The starting design was a nanobody modelled against the Gnk2-homologous domain of Arabidopsis thaliana cysteine-rich repeat secretory protein 43, with its CDR3 lying along a target strand and against a neighbouring helix. All structures and effects here came from computation, not from experiment.

Target: YENDFYLSNPNNMSDRGLFNKETSALLEKLAYKASDRNNLDGKQLVLYAAGEKRIGTKKVYAMVQCTKDLIFTKCFECLEGILRKFPQCCDGKRGGRVFGTSCNFRYELYPF

Starting nanobody: QVQLVETGGGLVQPGGSLRLSCTASGFAVSNAFMRWVRQAPGKGLEWLSGISGSDGTTTYADSVKGRFTISRDNAKNTLYLQMNSLQPDDTAVYFCAAQLEYLDGDVVIYPPRKYWGQGTQVTVSS

Structure prediction before any mutation:
């Protein structure tokens, strides 16, 4: 099931353009934070970031994550790779999750 | 030092109500994303409800929406969970959890560190 799209919420957003743009931007920002070489818990790379952003009247909650065996540059490459699949997975959807070989992202309109 | 202390658990009959409290020290509840989470016997953690530090937005899991209400009192630095219409499958240890917030532009970021209380037992039984 490598590179398979996993799940999207079947309910659509009424403002797809703004939602897609802002959600993608949130996930991209998290990808940079997750793969930052200074993103440490003690002495160990975290390779994970989570956050939220208000988009119109809704809040989007998101996270990105890499497997712990990756160096930070490979984590960024993996996350950028799956983020390019956002239009295929997640266009206008109220939630989604994409798994790559060594990373994943998720977003929802509720905290998870 | 950050500390979370839950109180208000106990034994209640089906259909009854309880209010849980979580008193925080070492940070202001208004600067954290605060959550209620439960663990039923033999099961994993289940997220129930959250309240955003920055704007007070509340969210609920579908399993408790309409029955549970999260709130906070910033002056007392305390988080609450009002639980109504309790049923036996609500029996669990209930935990308060916190994740401090910081702003990066218009995005609220959650550092990876999460803080947990010790939990309080809620038992719904005849």
């Amino acid at each position: 099931y490598e590179n398979d799209f996993y799940l999207s919420n079947p309910n659509n957003m009424s403002d797809r353009g703004l939602f897609n743009k802002e959600t993608s931007a949130l996930l991209e920002k998290l990808a940079y934070k997750a793969s930052d070489r200074n993103n440490l818990d003690g002495k160990q790379l975290v390779l994970y970031a989570a956050g939220e952003k208000r988009i119109g009247t809704k809040k989007v909650y998101a996270m990105v994550q890499c497997t712990k065996d990756l160096i930070f540059t490979k984590c960024f490459e993996c996350l950028e790779g799956i983020l390019r699949k956002f239009p295929q997975c997640c266009d206008g959807k109220r939630g989604g999750r994409v798994f790559g070989t060594s990373c994943n992202f998720r977003y929802e309109l509720y905290p998870f | 030092q950050v500390q979370l202390v839950e109180t208000g658990g106990g034994l209640v009959q089906p259909g009854g109500s309880l209010r849980l409290s979580c008193t925080a020290s070492g940070f202001a509840v208004s600067n954290a994303f605060m959550r209620w989470v439960r663990q039923a016997p033999g099961k994993g953690l289940e997220w129930l409800s959250g309240i955003s530090g920055s704007d007070g937005t509340t969210t609920y899991a579908d399993s408790v929406k309409g029955r549970f209400t999260i709130s906070r009192d910033n002056a007392k630095n305390t988080l609450y969970l009002q639980m109504n219409s309790l049923q036996p499958d609500d029996t669990a240890v209930y935990f308060c959890a916190a994740q401090l917030e910081y702003l990066d532009g218009d995005v609220v970021i959650y550092p990876p560190r999460k803080y947990w209380g010790q939990g309080t037992q809620v038992t719904v039984s005849s």

With each chain numbered sequentially, binder V108 and Y110 paired backbone to backbone with target E52 and A50. Binder V107 and I109 leaned on the helix, while F33 and T59 met target P111. Acidic binder residues formed salt bridges: D55 with target R54 and K59, D104 with target K29 and K33, and D106 with target K53.

## Mutant 1: position 33

Changing F to R at position 33, in CDR1, was predicted to stabilize the complex, and this mutant became the current lead. The phenylalanine had rested on target P111, whereas the arginine only grazed target Y61, P111 and F112. Such light contacts did not explain the gain.

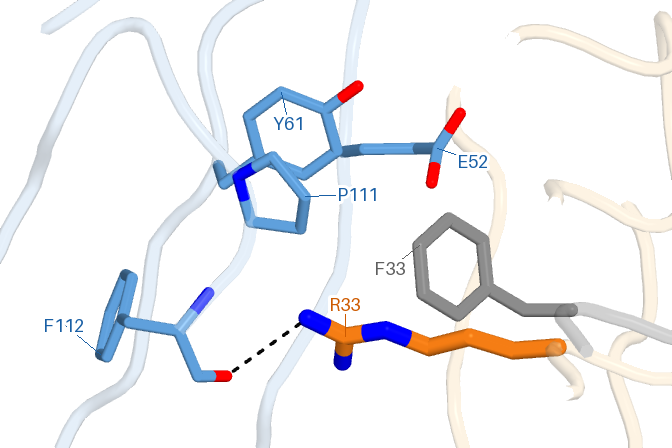
F to R at position 33, with the old side chain gray, the new one orange, and target E52, Y61, P111 and F112 blue. Throughout, dashed lines are the polar contacts of just the one model drawn; the discussion ignores those that don't recur across predictions.

## Mutant 2: position 108

V to H at position 108, in CDR3, was predicted to destabilize the complex greatly. Valine had lain against target E52 and paired with its backbone, but the histidine could not be placed reliably. The ring may have been too bulky for this strand pairing.

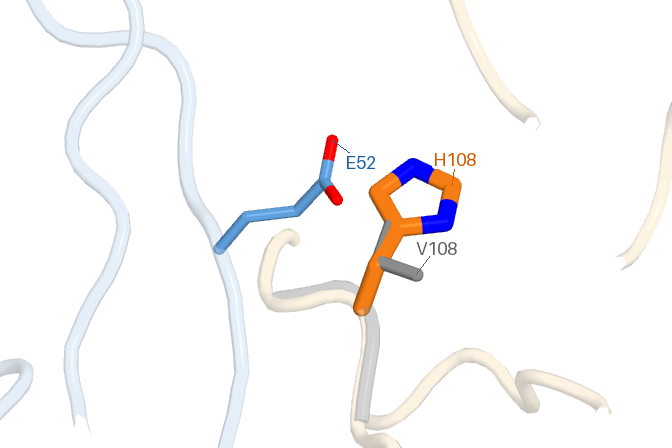
V to H at position 108, with target E52.

## Mutant 3: positions 99, 108 and 111

Together, Q to R at position 99, V to T at position 108 and P to E at position 111, all in CDR3, were predicted to stabilize the complex and were carried forward. Binder Q99 had made no lasting contact, while arginine just reached target Y48. Threonine, similar in shape to valine, kept the contacts with target E52, and binder position 111 engaged the target neither before nor after. In CDR2, S52 and T57 gained hydrogen bonds to target E52 and K59, respectively. No single substitution could be credited.

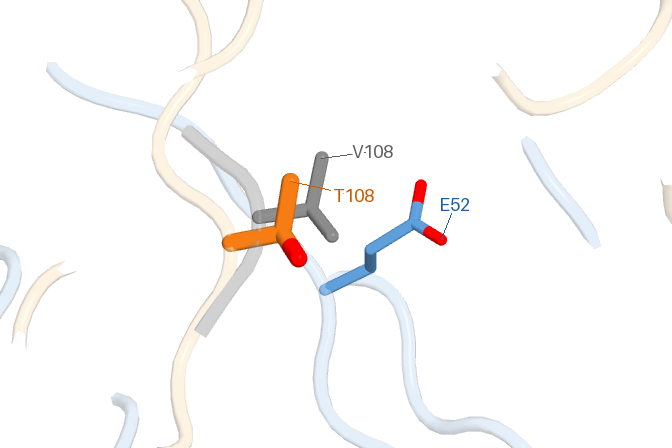
V to T at position 108, with target E52.

## Mutant 4: positions 52, 104 and 108

This mutant combined S to R at position 52, D to E at position 104 and T to I at position 108, and was predicted to destabilize the complex. Binder R52 traded the serine's hydrogen bonds to target E52 and K59 for a salt bridge to E52 and contact with target Y61 and P111. The CDR3 substitutions preserved their contacts. Binder D55, however, lost its salt bridges to target R54 and K59, suggesting that the long, positive arginine disturbed CDR2.

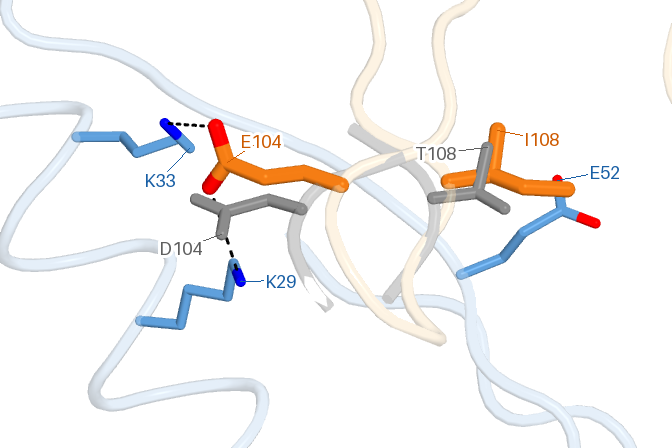
D to E at position 104 and T to I at position 108, with target K29, K33 and E52.

## Mutant 5: positions 33 and 108

Reverting R to F at position 33 and T to V at position 108 was predicted to stabilize the complex. Phenylalanine settled back onto target P111, valine held target E52 as threonine had, and binder R99 gained a hydrogen bond to target Y48. The earlier benefit of binder R33 may therefore have depended on its surroundings. This mutant became the current lead, retaining only R99 and E111 as changes from the start.

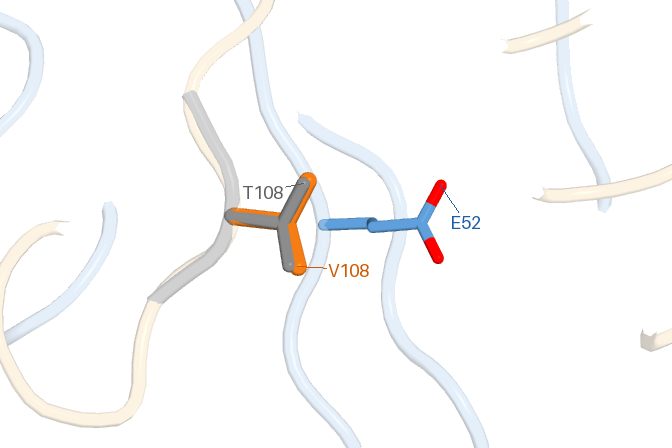
T to V at position 108, with target E52.

## Mutant 6: positions 33 and 108

Pairing F to Y at position 33 with V to I at position 108 was predicted to destabilize the complex. The tyrosine lost hold of target P111, although isoleucine kept the strand pairing. Binder S52 lost its hydrogen bonds and D55 its bridge to target R54, while binder Y102 gained a hydrogen bond to target K33. Either enlargement could have nudged CDR2 aside.

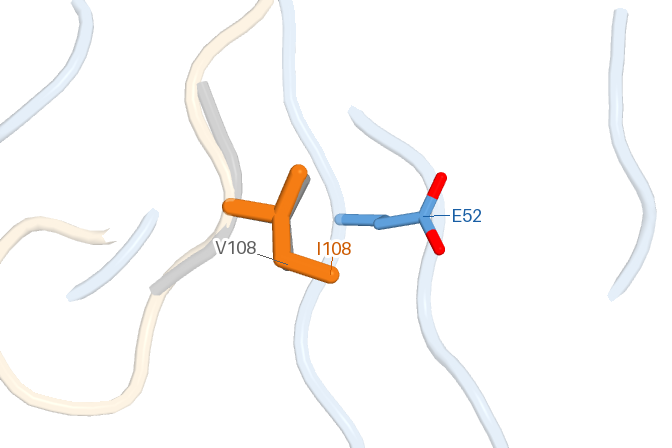
V to I at position 108, with target E52.

## Mutant 7: positions 52, 55 and 104

S to Y at position 52, D to E at position 55 and D to Y at position 104 were jointly predicted to destabilize the complex severely. Binder Y52 reached target Y61 and P111 but gave up the serine's hydrogen bonds. Binder E55 bridged only to target R54, and T57 lost its hydrogen bonds, leaving target K59 without its CDR2 partners. Binder Y104 still touched target K29 but lacked the charge to bridge to K29 and K33. The new contacts apparently could not replace this polar network.

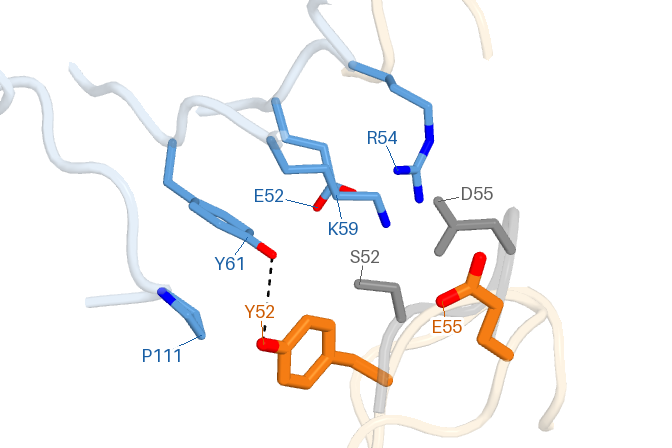
S to Y at position 52 and D to E at position 55, with target E52, R54, K59, Y61 and P111.

## Mutant 8: position 108

On its own, V to K at position 108 was predicted to destabilize the complex sharply. Lysine kept the backbone pairing and even added a salt bridge to target E52, but it brought positive charge close to target K59. Binder S52 and T57 lost their respective hydrogen bonds to those residues, and I109 left target K33. As with histidine, a larger side chain seemed to fit poorly here.

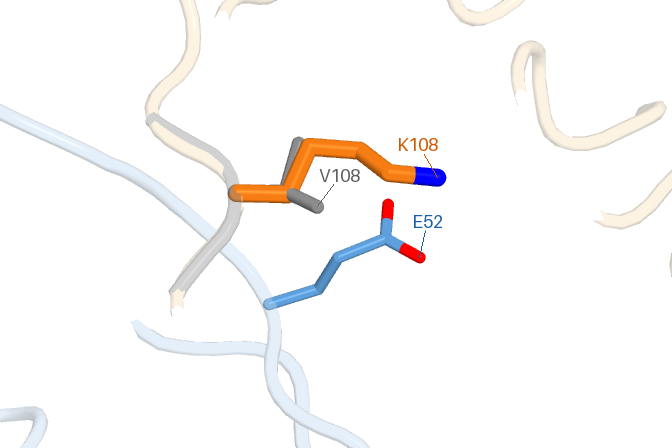
V to K at position 108, with target E52.

## Mutant 9: positions 57, 99 and 107

Predicted stability was essentially unchanged by T to D at position 57, R to S at position 99 and V to Y at position 107. Binder D57 replaced hydrogen bonds with salt bridges to target R54 and K59. Binder Y107 kept the valine's contacts, added target A25 and hydrogen-bonded to target E22. Against that, S99 did not reach target Y48, and binder D104 loosened its hold on the helix lysines. Gains and losses may have cancelled, and the current lead stayed.

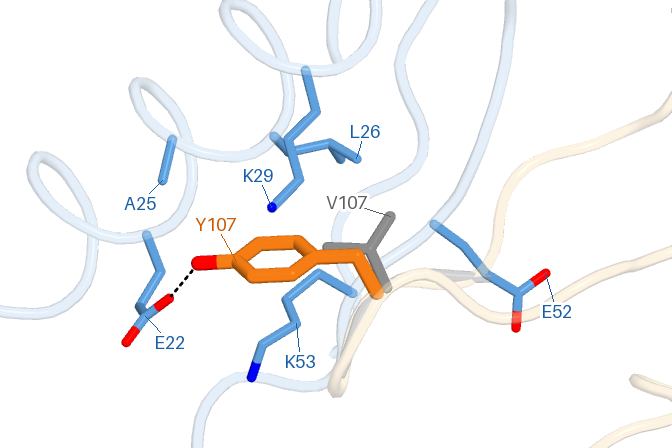
V to Y at position 107, with target E22, A25, L26, K29, E52 and K53.

## Mutant 10: position 99

Returning R to Q at position 99 was predicted to destabilize the complex. The hydrogen bond to target Y48 disappeared, though binder F33 picked up contact with target Y61. This single substitution isolated a contribution from the arginine, probably owed to its longer reach.

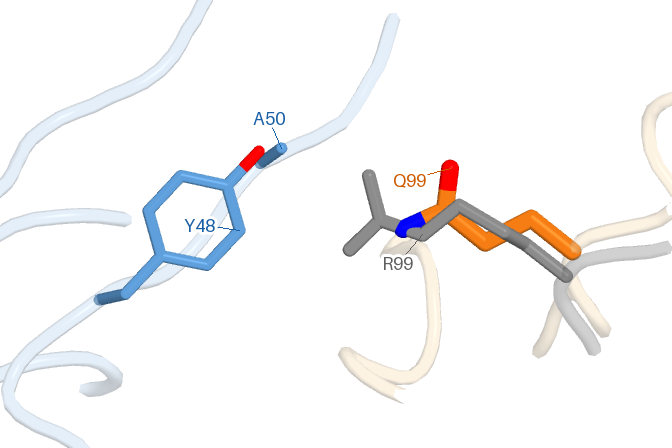
R to Q at position 99, with target Y48 and A50.

## Mutant 11: positions 28 and 99

A to T at position 28 with R to E at position 99 was predicted to destabilize the complex slightly. Position 28, in CDR1, made no lasting contact either way. The hydrogen bond to target Y48 was again lost, and binder I109 slipped off target K33. The mild cost of reversing the charge suggested that positive charge alone did not explain the arginine's value.

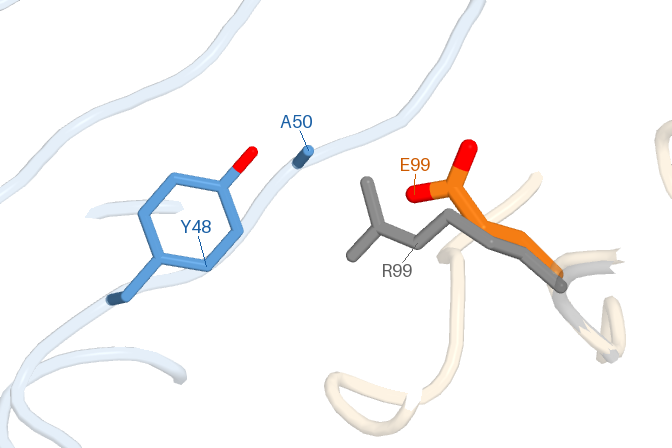
R to E at position 99, with target Y48 and A50.

## Mutant 12: position 28

Taken alone, A to T at position 28 left predicted stability about the same and was not kept. Neither side chain engaged the target, consistent with a position outside the interface.

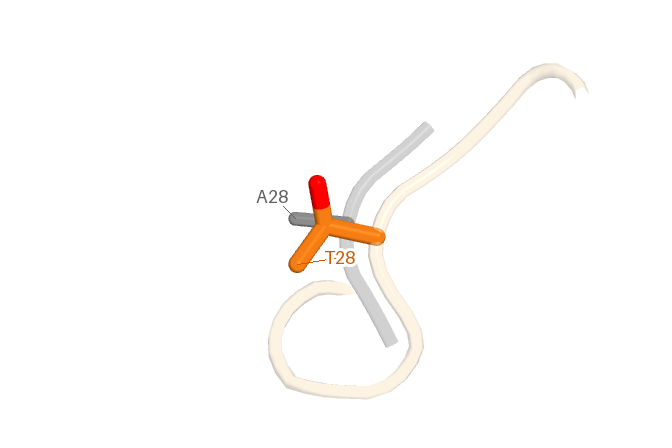
A to T at position 28, with no target residue near enough to draw.

## Mutant 13: positions 59, 107 and 110

The combination of T to Y at position 59, V to K at position 107 and Y to W at position 110 was predicted to destabilize the complex. Each larger side chain kept its old contacts and added more, Y59 and W110 with target Y61, and K107 with target A25. Yet hydrogen bonds were lost from binder S52, T57 and D104 to target E52, K59 and K29, respectively. The added bulk may have shifted the loops, and a lysine beside target K29 and K53 may also have been unfavorable.

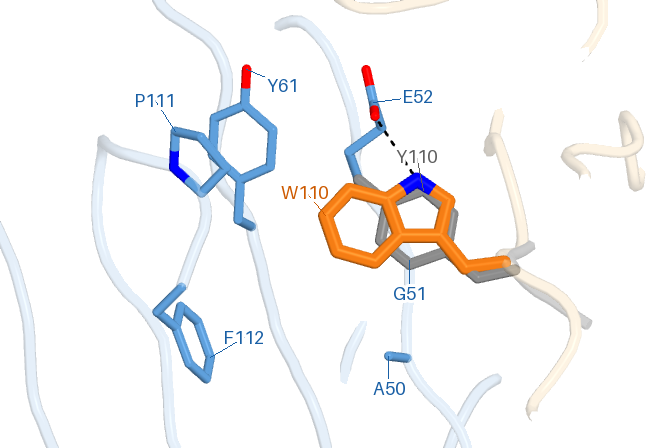
Y to W at position 110, with target A50, G51, E52, Y61, P111 and F112.

## Mutant 14: positions 28, 33 and 108

With A to T at position 28, F to R at position 33 and V to T at position 108, the complex was predicted to be about as stable as with the current lead. Binder T28 made no contact, and T108 kept the strand pairing. Binder R33 exchanged target P111 for contact with Y61 and a salt bridge to target E52, which also gained a hydrogen bond from binder S54. Binder R99 lost its bond to target Y48, perhaps offsetting those gains.

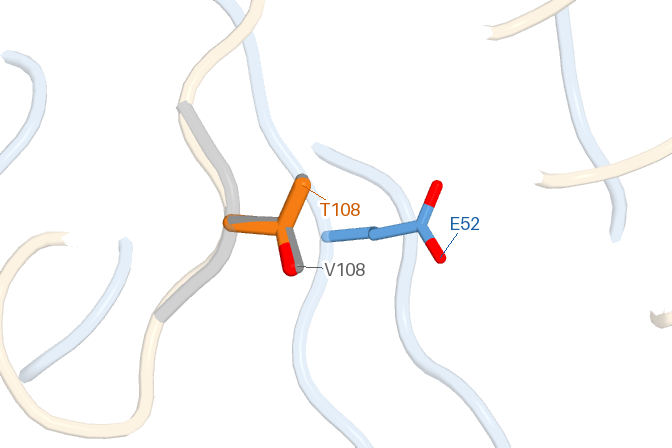
V to T at position 108, with target E52.

## The final design

Mutant 5 was the best overall. Its substitutions, Q to R at position 99 and P to E at position 111, were together predicted to stabilize the complex greatly relative to the start, although the modelled interface was only moderately certain. The contribution of binder E111 was never isolated.

Final nanobody: QVQLVETGGGLVQPGGSLRLSCTASGFAVSNAFMRWVRQAPGKGLEWLSGISGSDGTTTYADSVKGRFTISRDNAKNTLYLQMNSLQPDDTAVYFCAARLEYLDGDVVIYEPRKYWGQGTQVTVSS

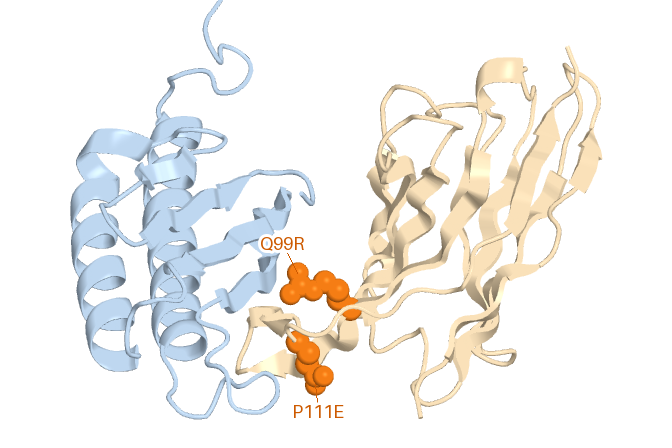
The final complex, with the target pale blue, the binder pale orange, and binder R99 and E111 as orange spheres.

The predictions favored a binder whose CDR3 paired with the target strand from A50 to E52, using a compact side chain at position 108, valine or possibly threonine, and an aromatic Y110. Hydrophobic V107 and I109 lay against the helix, acidic D104 and D106 met the target lysines, and R99 reached target Y48. In CDR2, the small polar side chains of S52, D55 and T57 served the charged patch of target E52, R54 and K59. Binder F33, W47 and T59 covered target P111, although arginine was also viable at position 33.

The clearest things to avoid were histidine or lysine at binder position 108. Combined substitutions also argued against bulk at position 52 and against losing the acid at position 104. Extra contacts did not improve predicted stability when they came at the expense of the CDR2 polar network.